Supplementary Note: Single-residue edits to a nanobody against a DUF1214 domain-containing protein

The site studied here poses a mixed chemical problem. Part of it is a strand surface where two aromatic residues, Phe62 and Tyr132, lie among small hydroxyl-bearing serines (Ser64, Ser84 and Ser86) and a cationic Arg130. Beside it are loops that carry a greasy Leu88, a polar Asn89 and, close together, an acidic Glu75 and a basic Lys82. A binder must therefore cover apolar surface, satisfy polar groups and place its own charges with care, all within a small area.

The target was a DUF1214 domain-containing protein, and the sequence used may be one domain of it. The binder was a nanobody, which contacts its target mainly through three loops, CDR1, CDR2 and CDR3. Residues are numbered sequentially along each chain, not by an antibody scheme. All structures and outcomes below are a prediction model's reading of the interface; nothing was measured at the bench.

Target sequence: MDLYARERWFYQATLCSKRMFARNAGPGSIYMMSVKDNKGAFLNGSVNYKLNIPGPVPAGQFWSMTVYDVRNRSEVVTDQNKASLSSLNEKFQTNSDGSIDLYVGPDAPKGFEKQWIKTRPNEGWFTYFRIYGIKEDAVNGKWKLNDFEKL

Starting nanobody sequence: DVQLVESGGGLVQAGGSLRVSCAASGRTPRVIHMGWFRQAPGKEREFVAAIFLYEGNTYYADSVKGRFTISRDSAKNTVYLQMNSLKPEDTAVYYCAARHIYDSKGISRPEEWDYWGQGTQVTVSS

Structure prediction before any mutation:
Amino acid sequence: MDLYARERWFYQATLCSKRMFARNAGPGSIYMMSVKDNKGAFLNGSVNYKLNIPGPVPAGQFWSMTVYDVRNRSEVVTDQNKASLSSLNEKFQTNSDGSIDLYVGPDAPKGFEKQWIKTRPNEGWFTYFRIYGIKEDAVNGKWKLNDFEKL
Amino acid sequence: DVQLVESGGGLVQAGGSLRVSCAASGRTPRVIHMGWFRQAPGKEREFVAAIFLYEGNTYYADSVKGRFTISRDSAKNTVYLQMNSLKPEDTAVYYCAARHIYDSKGISRPEEWDYWGQGTQVTVSS
Repeated sequence: MDLYARERWFYQATLCSKRMFARNAGPGSIYMMSVKDNKGAFLNGSVNYKLNIPGPVPAGQFWSMTVYDVRNRSEVVTDQNKASLSSLNEKFQTNSDGSIDLYVGPDAPKGFEKQWIKTRPNEGWFTYFRIYGIKEDAVNGKWKLNDFEKL
Repeated sequence: DVQLVESGGGLVQAGGSLRVSCAASGRTPRVIHMGWFRQAPGKEREFVAAIFLYEGNTYYADSVKGRFTISRDSAKNTVYLQMNSLKPEDTAVYYCAARHIYDSKGISRPEEWDYWGQGTQVTVSS
């Protein structure tokens, strides 16, 4: 199957909702797929986005966000040589309300290079946000993952 | 710290099989990946295989794909390397390693691995 056929299959499979499924990745964990921004457009590697993550994330162990290329459904490959951000390894700057802004796109925001994942221009991408060791607020609706927004 | 203890090395004829194991012990930091590197005399340490302990994703060097299988005991911090169809060029000291980095992009680079075992010798005779 060529890359264009796989790309078409991916978009057809994700047309059902703005936010795809929250699924258990294993005991005590879930992941949430994001394929569209807050305006319903598919995520574009030529555009810079922000994801505001409300705090505290209901993770008993840690959480992560990994960026994937739609075309081959593999972790993005760029000269940054990085596809994931995690609370395990990164020290994120927090906002005054306790939330965290993560960035995805071709350019890092000034001062936020350590909480940014580079994307390839003209390539579609999607993310999984994973929570390891989930707490009650991950499943009771009190904490919700926001949508990406264009910068 | 994490301690890694390898076992199961030895002498085997070409075409044979051998299973090596690595037991991890210790309290912190959290280990995310475990894996195997090998080093033949006069050569650089090279990546063999790794497993992501949370979801079981596996990674293999091209030279061992289809012949070697990494696995883990879900109840223990122990990983196994099943080596089948062994060749004389597989002869090396096999080192167990453990990694605290979530991002998988550097998984084949020895400098990104935090803990190392003492190694176990695998010798494949022709």

In the starting model, Ile32 of CDR1 packed on the target's Phe62 and Leu88. In CDR2, Phe52 and Tyr54 lay against Tyr132, Tyr54 also reached Phe62, and Glu55 formed a salt bridge with Arg130 and a hydrogen bond with Tyr132. CDR3 supplied the rest through His100, Tyr102, Asp103, Ser104 and Lys105. Each mutant below was compared with the best design so far, which at the outset was this starting nanobody.

The first mutant carried the edit D103S, in CDR3. It was computed to be strongly unfavorable, and the starting design was kept. Asp103 had hydrogen-bonded to the backbone of the target's Ala83 and Ser84 and packed on Lys82 and Ser84, although it also sat near the like-charged Glu75. With serine the model gave no reliable placement of the interface, so no new contacts can be described. The loss of a negative charge near Lys82 may have contributed, even though it also removed the repulsion from Glu75.

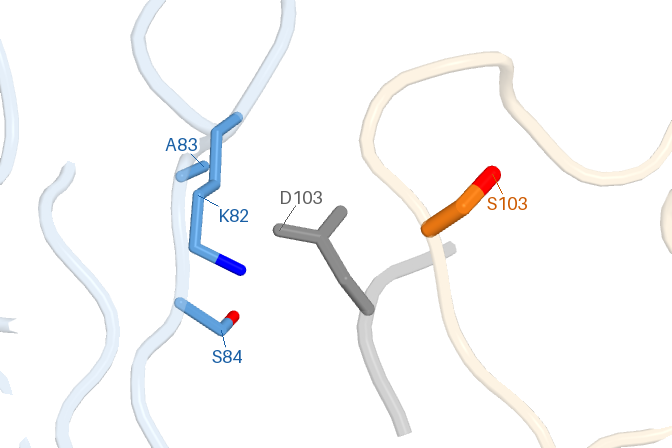
Close-up of D103S, laid onto the earlier design's pose, with the old side chain in gray, the new one in orange and the target's Lys82, Ala83 and Ser84 in blue. In every panel, a dashed line is a polar contact in that particular model; the description keeps to bonds found in a majority of the models.

The next mutant carried H100N, also in CDR3. This edit was computed to be favorable and was carried forward. His100 had packed on the target's Leu88 while its backbone hydrogen-bonded to Asn89. Asn100 kept the backbone hydrogen bond but gave up the packing. The smaller side chain was evidently sufficient here, probably because the retained bond does not depend on the imidazole ring; the contacts do not show where the gain came from.

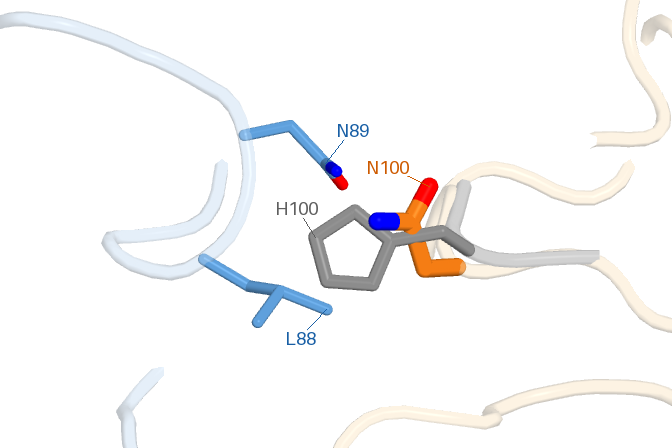
Close-up of H100N with the target's Leu88 and Asn89.

F52M, in CDR2, was tested on the design that now contained Asn100. It too was computed to be favorable, and Met52 joined Asn100 in the best design so far. Phe52 made only marginal contact with the target's Tyr132 in this background, and Met52 did the same. One flexible apolar side chain had replaced a rigid aromatic one, but the listed contacts leave the improvement unexplained.

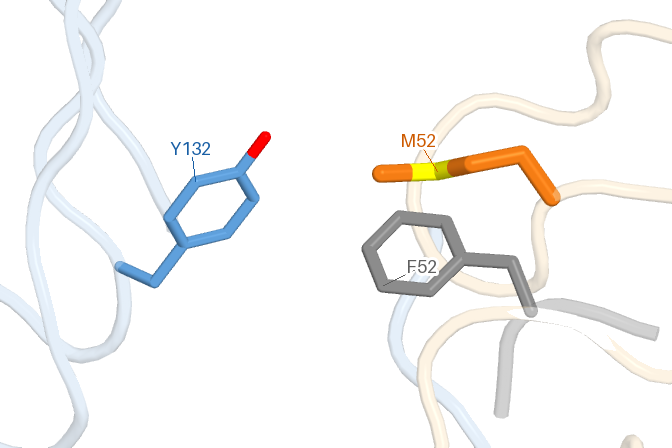
Close-up of F52M with the target's Tyr132.

At the neighboring CDR2 position the edit was L53R. The change was computed to be neutral, and leucine was retained. Neither Leu53 nor Arg53 held a steady contact with the target, which fits the lack of effect: a large change in polarity and charge probably matters little where the side chain does not engage the surface.

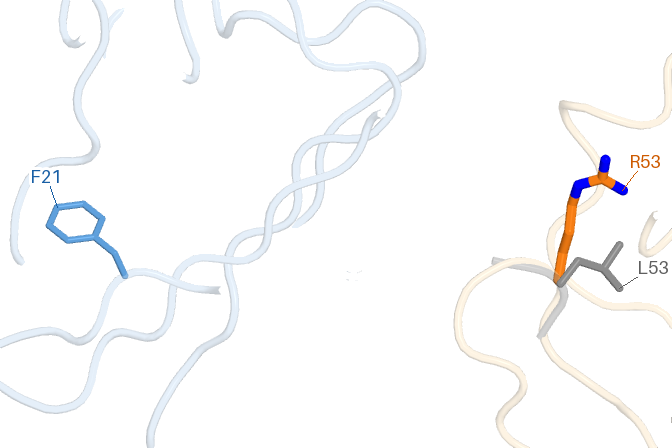
Close-up of L53R with the target's Phe21.

D103S was then tried again, this time in the background containing Asn100 and Met52. Once more it was computed to be strongly unfavorable, and Asp103 stayed. In this design the aspartate had a fuller set of contacts than at the start: a salt bridge with the target's Lys82, hydrogen bonds to the backbone of Ala83 and Ser84, and packing on all three residues, still with Glu75 close by. The serine mutant again had no dependable predicted pose. Serine is neutral and cannot form the salt bridge, which is a likely part of the cost.

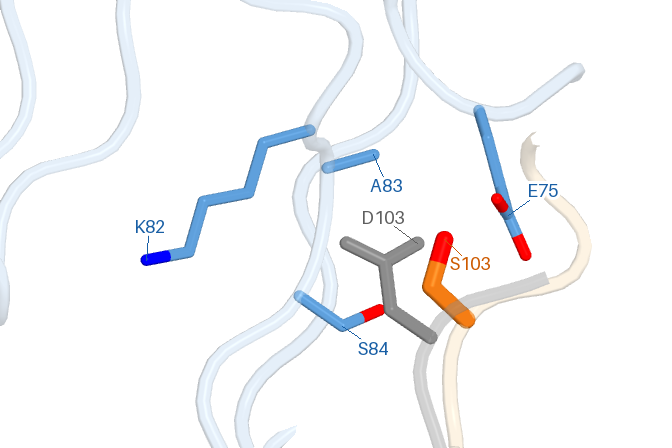
Close-up of D103S in the later background with the target's Glu75, Lys82, Ala83 and Ser84.

The edit Y102D placed an acid in the middle of CDR3. It was computed to be strongly unfavorable and was not kept. Tyr102 had packed on the target's Phe62, Ser64, Ser84, Ser86 and Tyr132, hydrogen-bonded to Ser64 and Tyr132, and made a backbone hydrogen bond to Asn89. The model could not settle the aspartate mutant at the site. A short, charged side chain cannot replace the broad aromatic surface of tyrosine, and that is the probable reason.

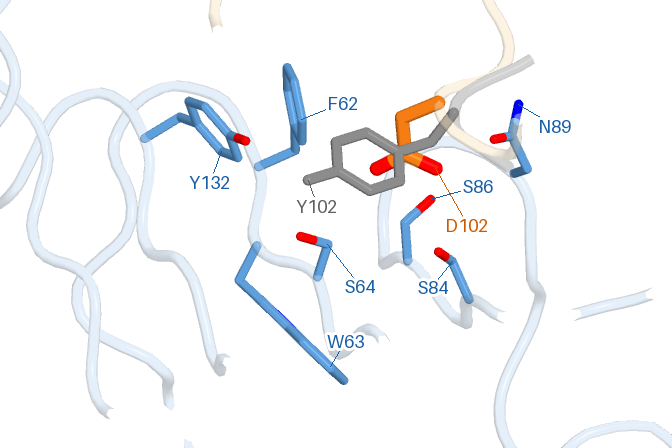
Close-up of Y102D, laid onto the earlier design's pose, with the target's Phe62, Trp63, Ser64, Ser84, Ser86, Asn89 and Tyr132.

Y54D made a similar exchange in CDR2. This mutant, too, was computed to be strongly unfavorable, so Tyr54 remained. The tyrosine had packed on two aromatic target residues, Phe62 and Tyr132; for Asp54 no trustworthy pose emerged. Burying a negative charge against aromatic neighbors, in place of a ring, would be expected to weaken predicted binding.

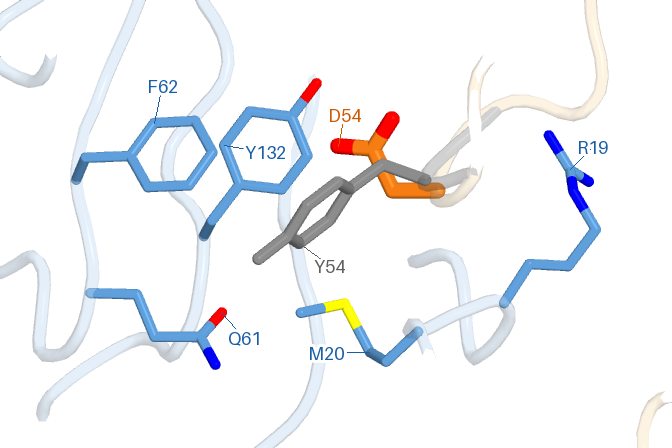
Close-up of Y54D, laid onto the earlier design's pose, with the target's Arg19, Met20, Gln61, Phe62 and Tyr132.

S104Y enlarged a small polar residue of CDR3. The result was computed to be strongly unfavorable, and serine was kept. Ser104 had made one hydrogen bond, to the target's Glu75. Tyr104 made more contacts of its own, packing on Glu75, Asn81, Lys82 and Ala83 and hydrogen-bonding to the backbone of Val76, but the whole pose shifted. The binder's Glu55 lost its hydrogen bond to and packing on Tyr31 and came near the like-charged Glu75, while Tyr59 gained a hydrogen bond to Glu75 and Asp103 moved away from that residue. The larger side chain probably could not be accommodated without displacing the rest of the interface.

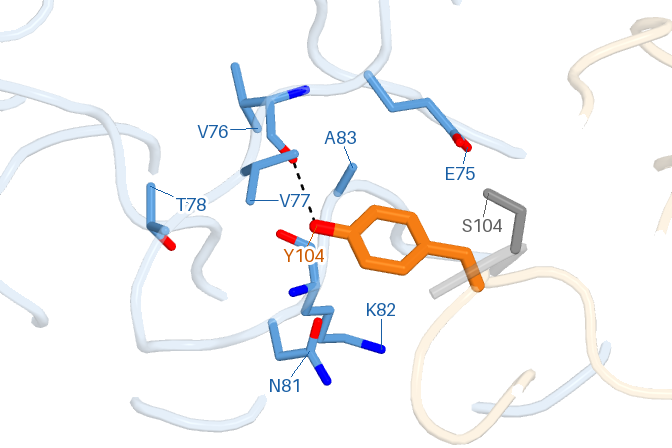
Close-up of S104Y with the target's Glu75, Val76, Val77, Thr78, Asn81, Lys82 and Ala83.

Position 54 was revisited with Y54E. Glutamate was computed to be strongly unfavorable there, and the best design so far was unchanged. The packing of Tyr54 on the target's Phe62 and Tyr132 was again at stake, and again the mutant had no pose that could be relied on. Glutamate is longer than aspartate but equally charged and equally lacking a ring, so the extra length apparently did not help.

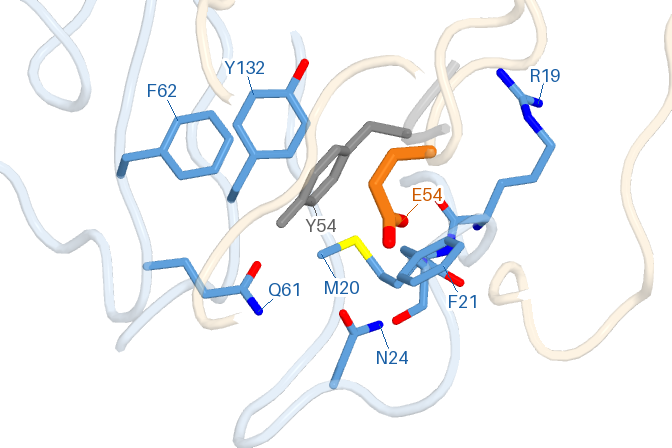
Close-up of Y54E, laid onto the earlier design's pose, with the target's Arg19, Met20, Phe21, Asn24, Gln61, Phe62 and Tyr132.

K105A shortened a CDR3 side chain. It was computed to be unfavorable, though less severely than the edits at positions 54 and 103, and Lys105 was retained. The lysine had hydrogen-bonded to the backbone of the target's Val76 and packed on Asn81, Lys82 and Ala83. Ala105 kept only the packing on Asn81. The small methyl side chain cannot hydrogen-bond and covers less surface, which suits the observed loss.

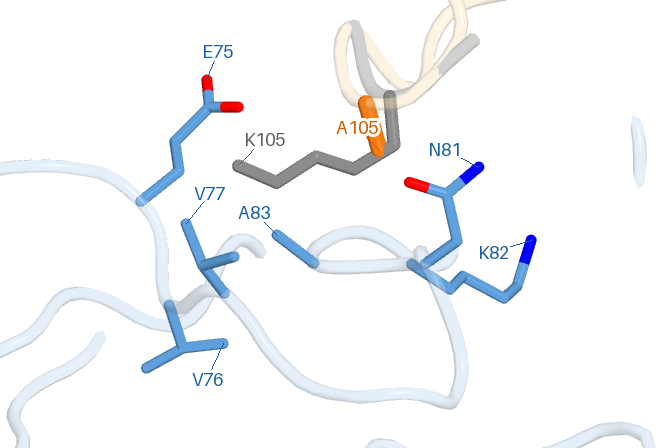
Close-up of K105A with the target's Glu75, Val76, Val77, Asn81, Lys82 and Ala83.

Y102N tested a neutral polar residue where aspartate had been tried. The mutant was computed to be strongly unfavorable, and Tyr102 stayed. The same contacts with the target's Phe62, Ser64, Ser84, Ser86, Asn89 and Tyr132 were at risk, and the model offered no firm pose for Asn102. Since asparagine is uncharged, charge alone is unlikely to account for the failure of aspartate; the missing aromatic bulk is a more economical explanation for both.

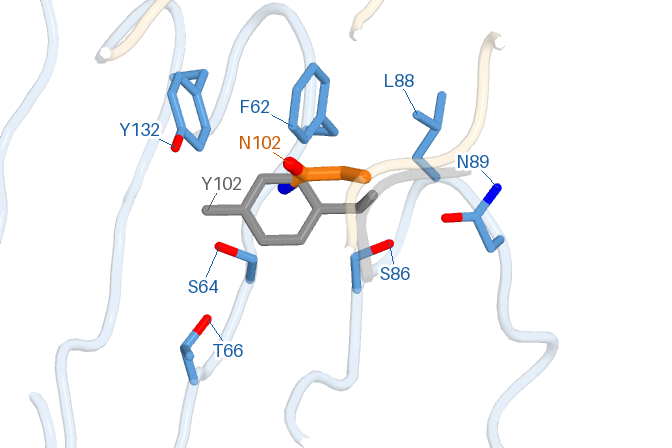
Close-up of Y102N, laid onto the earlier design's pose, with the target's Phe62, Ser64, Thr66, Ser86, Leu88, Asn89 and Tyr132.

In CDR1, the edit R30G removed an entire side chain. It was computed to be neutral, and arginine was retained. Arg30 had only grazed the target's Leu88, and Gly30 did no more, so there was little interaction to lose.

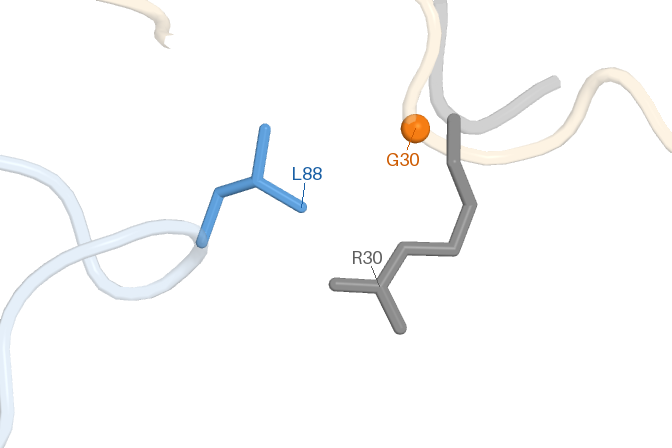
Close-up of R30G with the target's Leu88.

S104R put a positive charge opposite the target's Glu75. Despite this apparent match, the mutant was computed to be strongly unfavorable, and Ser104 was kept. Arg104 did form a salt bridge with Glu75 and packed on it, in place of serine's hydrogen bond. The pose shifted, however: Glu55 lost its hydrogen bond to and packing on Tyr31, and Asp103 lost its salt bridge with Lys82 while gaining a hydrogen bond to Ser84. As with tyrosine, the bulk of the new side chain is a plausible cause, and one new ion pair did not compensate.

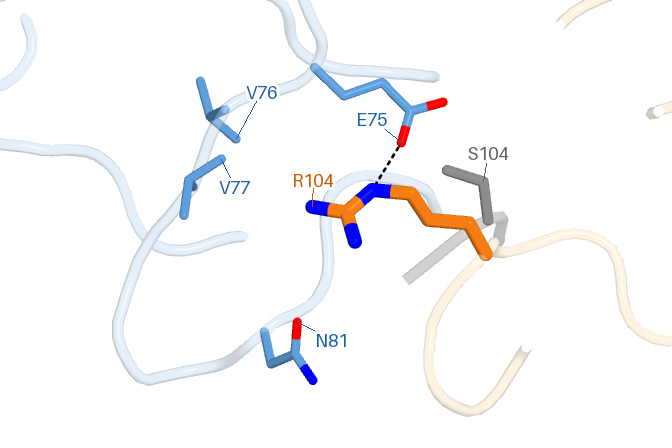
Close-up of S104R with the target's Glu75, Val76, Val77 and Asn81.

D103E kept the negative charge at position 103 and lengthened the side chain. This edit was computed to be strongly unfavorable, and aspartate remained. Asp103 had combined its salt bridge with the target's Lys82 with hydrogen bonds to the backbone of Ala83 and Ser84, whereas Glu103 had no pose the model could support. Charge was preserved, so the added length is the likely difficulty.

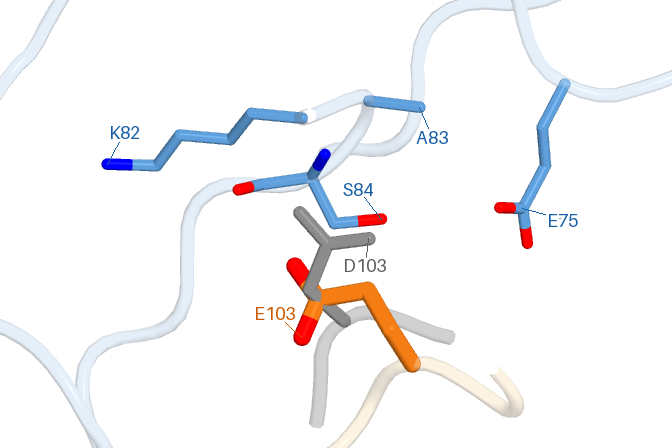
Close-up of D103E with the target's Glu75, Lys82, Ala83 and Ser84.

E55V replaced the acid of CDR2 with an apolar residue. It was computed to be strongly unfavorable, and Glu55 was kept. The glutamate had formed a salt bridge with the target's Arg130, hydrogen-bonded to Tyr31 and Tyr132, and packed on Tyr31. Valine can make neither the salt bridge nor side-chain hydrogen bonds, and its mutant was left without a credible predicted interface.

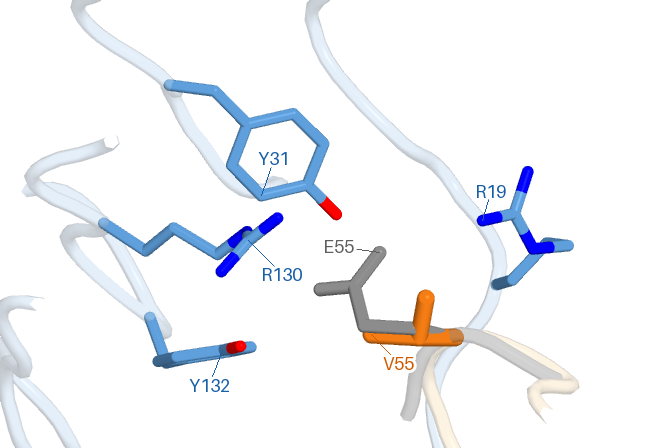
Close-up of E55V, laid onto the earlier design's pose, with the target's Arg19, Tyr31, Arg130 and Tyr132.

Y102F retained the ring at position 102 and removed only the hydroxyl. The mutant was computed to be unfavorable, but less so than the aspartate and asparagine versions, and tyrosine stayed. Phe102 still packed on the target's Phe62, Ser64 and Tyr132, and added Arg130, but lost the hydrogen bonds to Ser64 and Tyr132, the backbone bond to Asn89 and the packing on Ser84 and Ser86. Elsewhere, Arg30 gained packing on Leu88 and a hydrogen bond to its backbone, and the backbone of Asp103 gained a bond to Ser84, while Asp103 lost its salt bridge with and packing on Lys82. The ring seems to preserve part of the interaction, with the hydroxyl needed for the remainder.

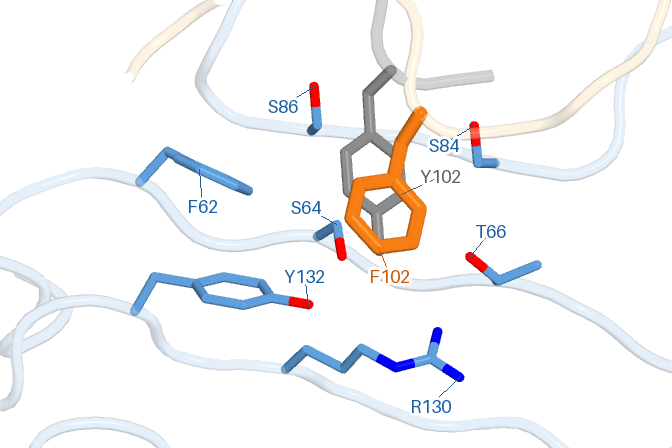
Close-up of Y102F with the target's Phe62, Ser64, Thr66, Ser84, Ser86, Arg130 and Tyr132.

The overall best design was therefore the starting nanobody with H100N + F52M. Relative to the start, it was computed to be strongly favorable, with a confidently predicted interface.

Final nanobody sequence: DVQLVESGGGLVQAGGSLRVSCAASGRTPRVIHMGWFRQAPGKEREFVAAIMLYEGNTYYADSVKGRFTISRDSAKNTVYLQMNSLKPEDTAVYYCAARNIYDSKGISRPEEWDYWGQGTQVTVSS

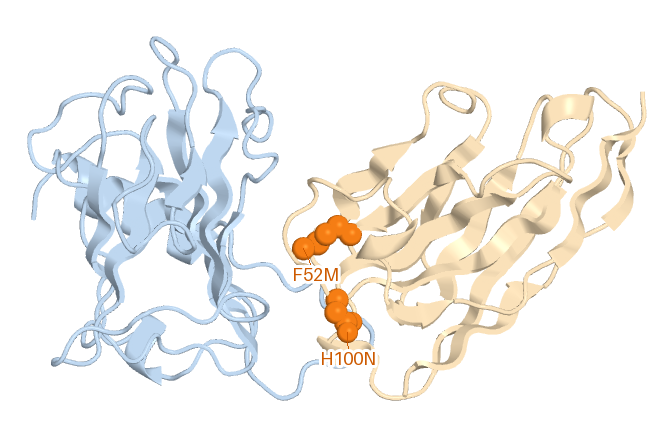
The whole final complex, with the target in pale blue, the binder in pale orange and the side chains that differ from the start as orange spheres.

Taken together, the predictions favor a binder that meets this target with a few well-matched side chains. Position 102 calls for tyrosine: its ring covers Phe62 and Tyr132 and its hydroxyl suits the polar surroundings, so phenylalanine was a partial substitute and small polar or acidic residues were poor ones. Position 54 favors an aromatic residue over an acid, though no other kind was tried. Position 55 favors glutamate, facing Arg130, over valine. Position 103 wants aspartate specifically, since both the neutral serine and the longer glutamate were unfavorable. Position 104 should stay small, because tyrosine and arginine each shifted the pose even while making new contacts. Position 105 benefits from lysine's reach. Asparagine at 100 and methionine at 52 were each favorable when introduced, for reasons the contacts do not fully reveal, and positions 30 and 53 tolerated the one change tried at each. Ile32 packed on Phe62 and Leu88 throughout but was never varied, so its importance remains untested. The main things to avoid are acids against the aromatic patch, bulk at position 104, and the assumption that an added contact will improve the predicted interface as a whole.